User: Which surface does this 78-residue minibinder cover? The target is a transposase IS116/IS110/IS902 C-terminal domain-containing protein.

Target: MLMPLTDVERLDEIPEVGAATAQVILAEIGTDMTVFPTADHLAAWARLSPRTFQSGPKNTSGPAGKGNPWLRGALGEAAVSAARTDTFLGARYRRIVTRRGHLKALVAVARSILVTVWHLMNDPTTRYRDLGPDWHTKNLDPARKTRDLVRQLTTPGYDVTLTPAGA

Starting binder: DNSVFKAFFYILKEELEDFDDDDNVDKAIDDIEDLIKALESIEKELKESDEDNEKIIKMVKELIEAFKKALEKFKKKQ

Model: Two binder helices lie across target helices and loops, covering a patch around Phe88, His119 and Trp135 and an arginine-rich stretch from Arg92 to Arg100. All structures and outcomes here come from computational prediction, not measurement.

User: How does the binder variant p.Leu12Tyr + p.Asp23Trp + p.Glu45Asp compare with the start in affinity?

Model: Its predicted affinity falls far short. Originally, binder Leu12 rests against target Phe88 and Trp135, Asp23 pairs with target Arg99, and Glu45 grazes target Lys138. The variant cannot be placed reliably, so its contacts are unknown.

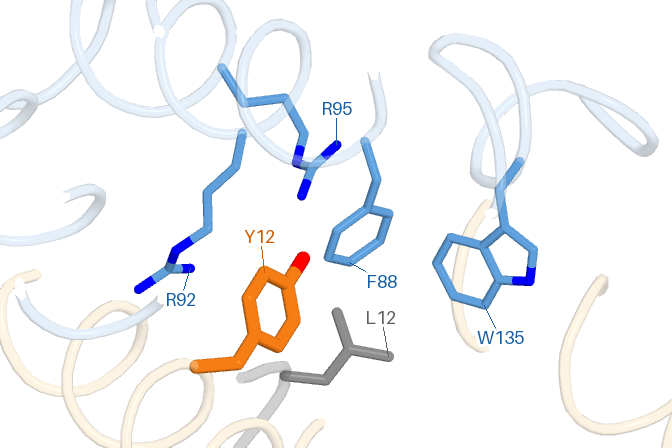
Binder p.Leu12Tyr is overlaid on the earlier pose near target Phe88 and Trp135, with the old side chain gray, the new orange and target residues blue. Dashes in these pictures mark polar contacts in a single prediction; the text follows the consensus of the predictions, so the two can differ.

User: Does the binder attach better after p.Ala7Ile?

Model: Yes, far better in the prediction, making this the current lead. Alanine in the first helix meets only target His119, while isoleucine also reaches Thr116 and Leu120. The larger nonpolar side chain probably fills space left empty before.

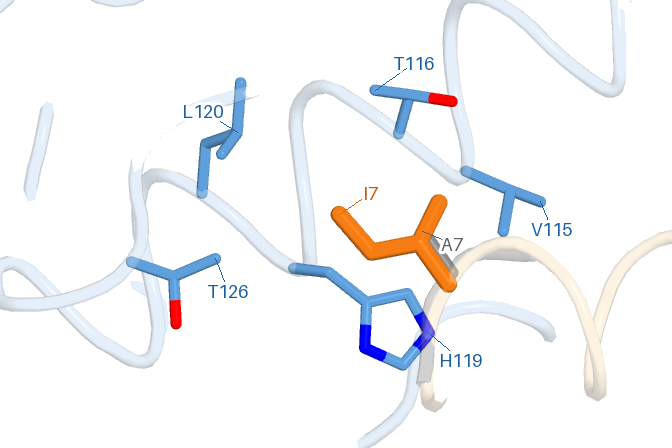
Binder p.Ala7Ile is shown with target Thr116, His119 and Leu120.

User: What does p.Glu14Arg + p.Glu15Arg + p.Lys27Arg do to the strength of the complex?

Model: It is predicted to weaken it greatly. In the current lead, Glu14 pairs with target Arg111 and Glu15 with target Arg92 and Arg95, while Lys27 skims target Thr98. No dependable arrangement emerges for the variant, plausibly because arginines would now face arginines.

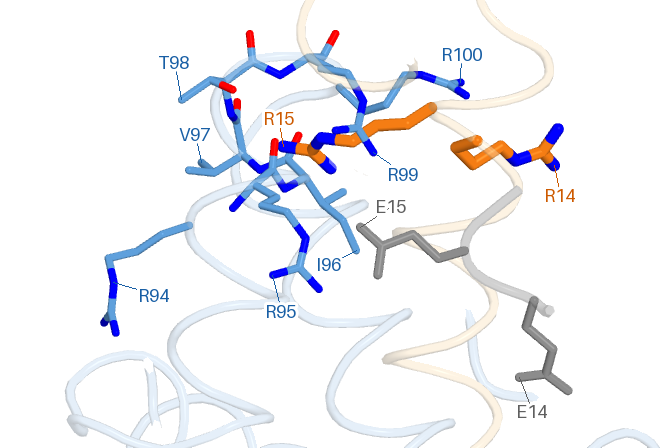
Binder p.Glu14Arg + p.Glu15Arg is overlaid on the earlier pose near target Arg95, Arg99 and Arg100.

User: Would binding suffer with p.Leu35Glu?

Model: Yes, modelled binding suffers badly. Leucine in the second helix lies against target Trp135, whereas glutamate loses that contact and hardly reaches target His136. A charged group seems a poor partner for the aromatic ring.

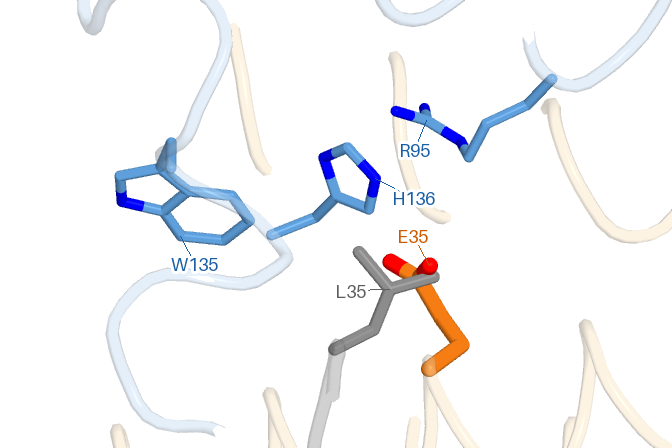
Binder p.Leu35Glu is shown with target Arg95, Trp135 and His136.

User: Does p.Phe8Tyr + p.Asp34Glu + p.Ala38Gly improve on the current lead?

Model: Yes, predicted binding improves, and all three changes carry forward. Binder Tyr8 keeps the ring contacts with target Phe88, Tyr128 and Leu131, adding hydrogen bonds to Tyr128 and the Arg129 backbone. Binder residue 34 trades a salt bridge with target Arg144 for a hydrogen bond to His136, and residue 38 largely loses touch with target Trp135 and His136. The new hydroxyl may help, but this trial does not isolate it.

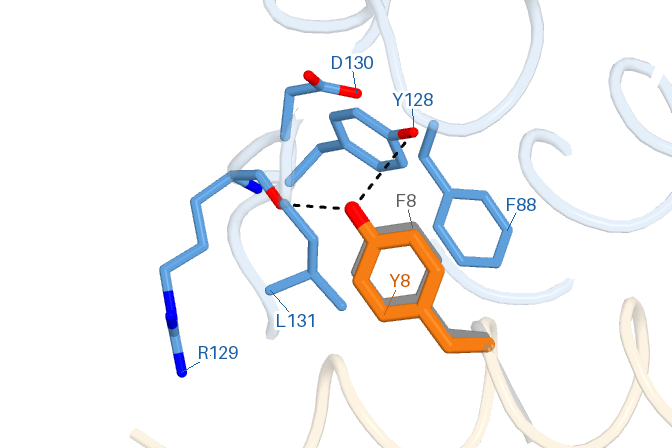
Binder p.Phe8Tyr is shown with target Phe88, Tyr128, Arg129 and Leu131.

User: Determine whether binding rises after p.Leu39Tyr.

Model: No, computed binding falls steeply. Both side chains merely brush target Trp135, and the scattered contact shifts elsewhere do not explain the drop.

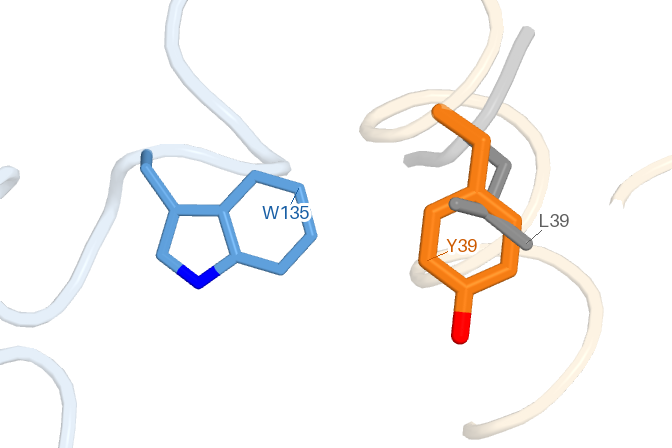
Binder p.Leu39Tyr is shown with target Trp135.

User: How does p.Tyr8Leu compare with the current lead?

Model: Its expected affinity is far lower. Leucine still meets target Phe88 and Leu131, but loses the Tyr128 contact and the hydrogen bonds to Tyr128 and Arg129. This site apparently suits a ring long enough to reach the target loop.

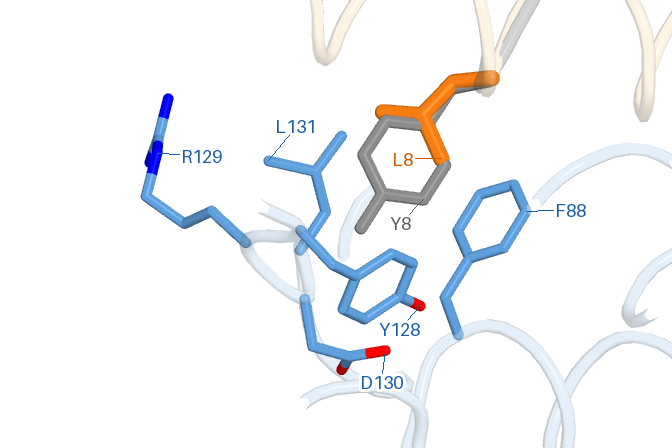
Binder p.Tyr8Leu is shown with target Phe88, Tyr128, Arg129 and Leu131.

User: Does the binder attach better with p.Leu12Thr + p.Phe19Asn + p.Asp23Ala?

Model: No, it is predicted to attach far less well, and its placement is uncertain. The changes remove the leucine against target Phe88 and Trp135, plus the loop phenylalanine and aspartate that hold target Arg99. Lost nonpolar surface and lost charge pairing could both matter.

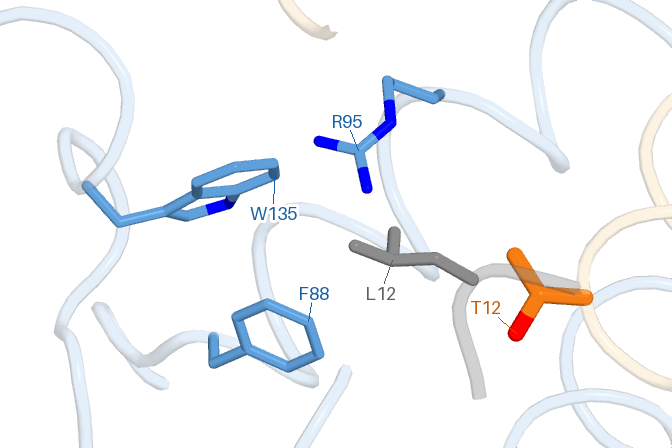
Binder p.Leu12Thr is overlaid on the earlier pose near target Phe88 and Trp135.

User: What does p.Tyr8Thr + p.Leu12Ile + p.Glu15Phe do to the complex?

Model: It weakens the modelled complex severely, leaving no trustworthy contacts to read. The original residues engage target Phe88, Tyr128, Trp135, Arg92 and Arg95, so aromatic packing and salt bridges may be disrupted together.

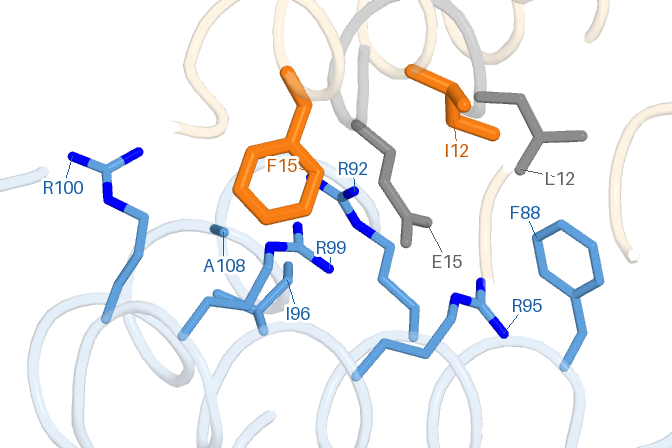
Binder p.Leu12Ile + p.Glu15Phe is overlaid on the earlier pose near target Phe88, Arg92 and Arg95.

User: Would binding suffer with p.Val4Leu + p.Leu12Phe + p.Glu34Arg?

Model: Yes, it is expected to suffer heavily. Binder Leu4 adds target Tyr128 to valine's Arg129 contact, and binder Phe12 keeps leucine's partners, but Arg34 loses the hydrogen bond to target His136. The binder also shifts, giving up contacts with target His119, Leu131 and Trp135 elsewhere. Extra bulk or the reversed charge could be responsible.

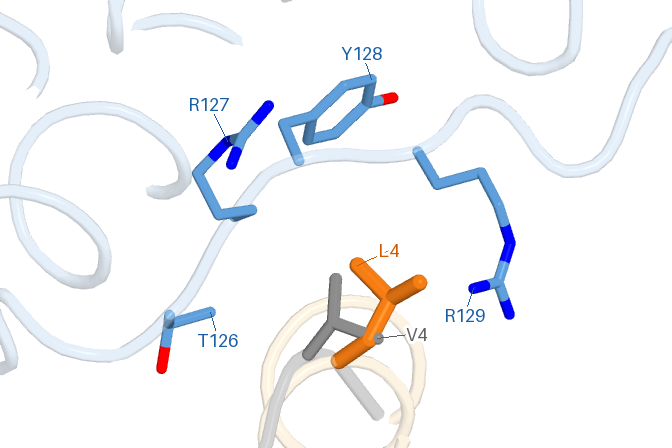
Binder p.Val4Leu is shown with target Tyr128 and Arg129.

User: Does p.Tyr10Asp + p.Asp18Glu + p.Lys37Leu improve binding?

Model: Yes, predicted binding improves, and this becomes the current lead. Where tyrosine leans on target His119, binder Asp10 hydrogen bonds to it and touches target Val115. Binder Glu18 keeps the salt bridge to target Arg92 but loses a backbone hydrogen bond to Arg100. Binder Leu37 removes a positive charge near target Arg144, which now pairs with binder Glu33. Reduced repulsion is plausible, though no change is tested alone.

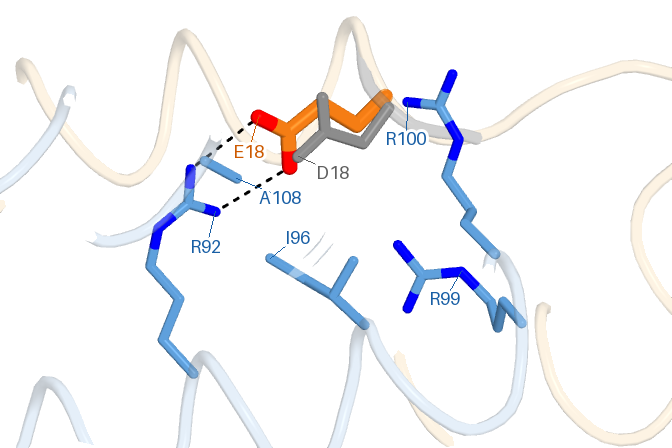
Binder p.Asp18Glu is shown with target Arg92, Ile96 and Arg100.

User: Does binding rise after p.Leu12Met?

Model: No, computed binding stays about flat, so leucine remains. Methionine meets the same target residues, Phe88 and Trp135, suggesting that a flexible nonpolar chain of similar size serves equally well.

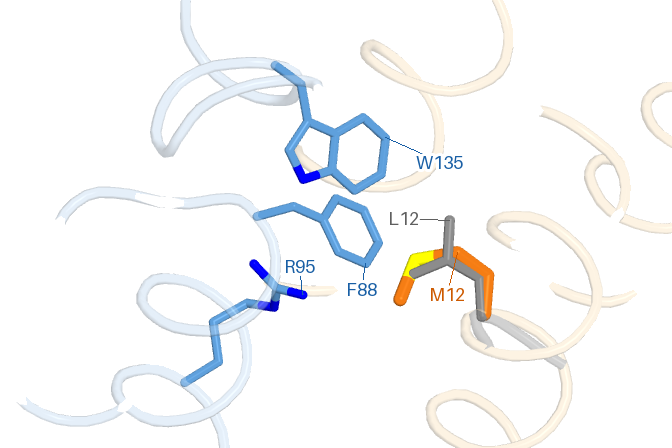
Binder p.Leu12Met is shown with target Phe88, Arg95 and Trp135.

User: How does p.Asp1Gln + p.Glu18Ile + p.Leu35Tyr compare in affinity?

Model: It is predicted to fall short of the current lead. Binder residue 1 stays marginal, while Ile18 exchanges the salt bridge to target Arg92 for contacts with Ile96, Arg99 and Arg100. Binder Tyr35 hydrogen bonds to target Arg95 but leaves Trp135. Either loss might outweigh the gains.

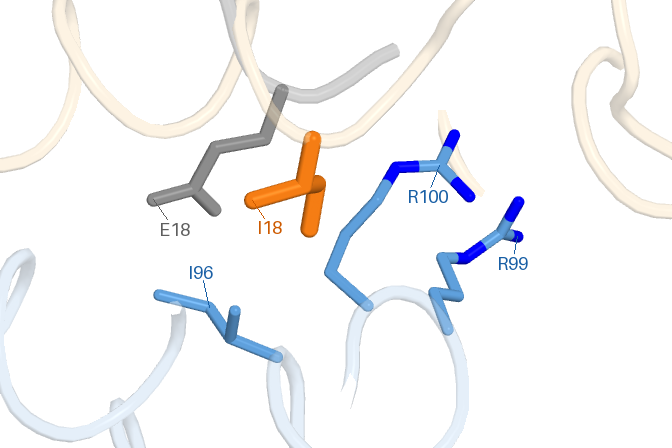
Binder p.Glu18Ile is shown with target Ile96, Arg99 and Arg100, the old binder overlaid on the new pose.

User: Does the binder attach better after p.Val4Ala + p.Glu14Asp + p.Leu37Asn?

Model: No, about as before in the prediction, so the current lead stays. Binder Ala4 loses valine's contacts with target Tyr128 and Arg129, Asp14 keeps the pairing with target Arg111, and Asn37 gains a hold on target Leu140 and the His136 backbone. These effects may cancel.

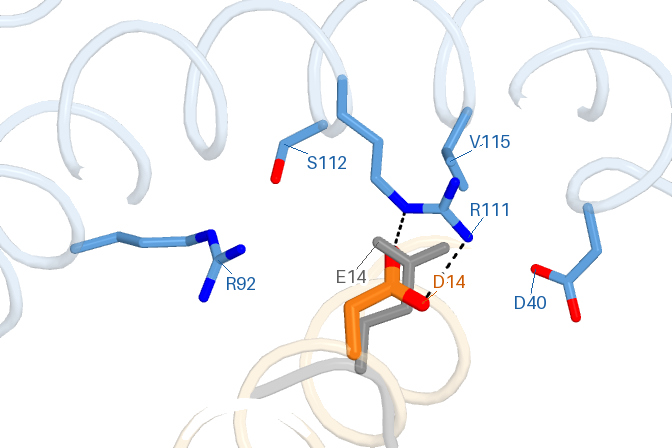
Binder p.Glu14Asp is shown with target Asp40 and Arg111.

User: What does p.Tyr8Phe + p.Leu12Ile + p.Glu18Ala do to the strength of the complex?

Model: It weakens the predicted complex. Binder Phe8 and Ile12 preserve the nonpolar contacts, but the hydrogen bonds to target Tyr128 and Arg129 disappear, and binder Ala18 cannot pair with target Arg92. Those polar losses are the likeliest causes, in unknown shares.

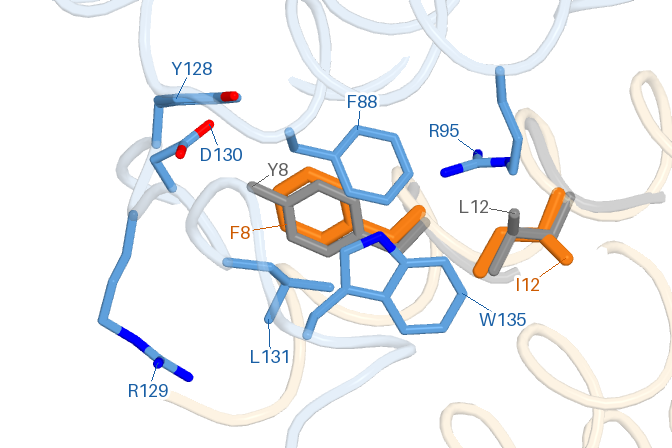
Binder p.Tyr8Phe + p.Leu12Ile is shown with target Phe88, Tyr128, Leu131 and Trp135.

User: Would binding suffer with p.Ile7Leu + p.Asp30Glu + p.Leu35Lys?

Model: Yes, modelled binding suffers greatly. Binder Leu7 touches target Tyr128 instead of Leu120, binder Glu30 loses aspartate's salt bridge to target Arg144, and binder Lys35 gives up leucine's packing against target Arg95, Trp135 and His136. That last loss echoes p.Leu35Glu, although any of the three changes could contribute.

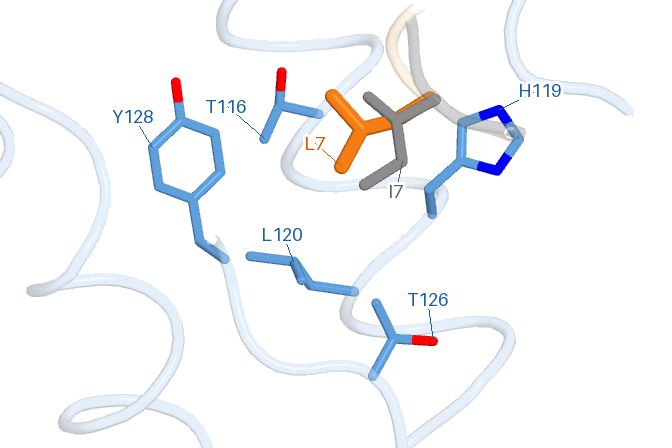
Binder p.Ile7Leu is shown with target Thr116, His119, Leu120 and Tyr128.

User: Which design is best overall?

Model: The one carrying p.Ala7Ile + p.Phe8Tyr + p.Tyr10Asp + p.Asp18Glu + p.Asp34Glu + p.Lys37Leu + p.Ala38Gly. It is predicted to bind far better than the start, with a confidently modelled interface.

Final binder: DNSVFKIYFDILKEELEEFDDDDNVDKAIDDIEELILGLESIEKELKESDEDNEKIIKMVKELIEAFKKALEKFKKKQ

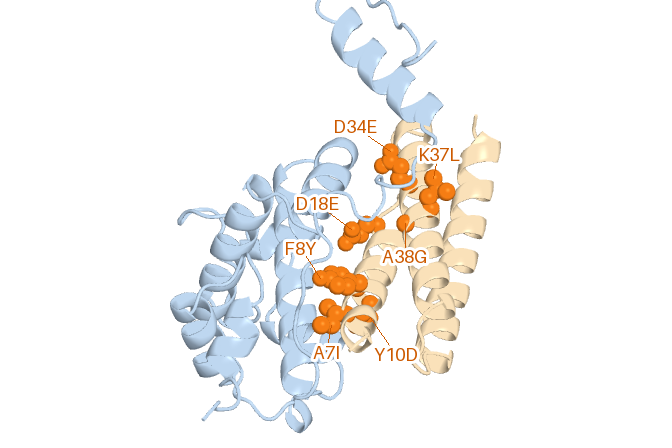
The final complex shows the target in pale blue and the binder in pale orange, with side chains that differ from the start as orange spheres.

User: What does this target want from a binder?

Model: The predictions favor a snug nonpolar core bordered by acids. On the binder's first helix, that means isoleucine at 7 against target Thr116, His119 and Leu120, and tyrosine at 8 bonding to the target loop at Tyr128 and Arg129. Binder Ile11 and a leucine or methionine at 12 cover target Phe88, while binder Leu35 covers target Trp135.

Around this core, the favored design has acids at binder positions 14, 15, 18, 23, 30, 31, 33 and 34 facing target arginines, a hydrogen bond partner for target His119 at 10, and no positive charge at 37. That pattern rests on contacts and combined changes, so it is less certain.

The predictions argue against charge at binder position 35, leucine at 8 and tyrosine at 39, and more tentatively against arginine in place of the interface acids.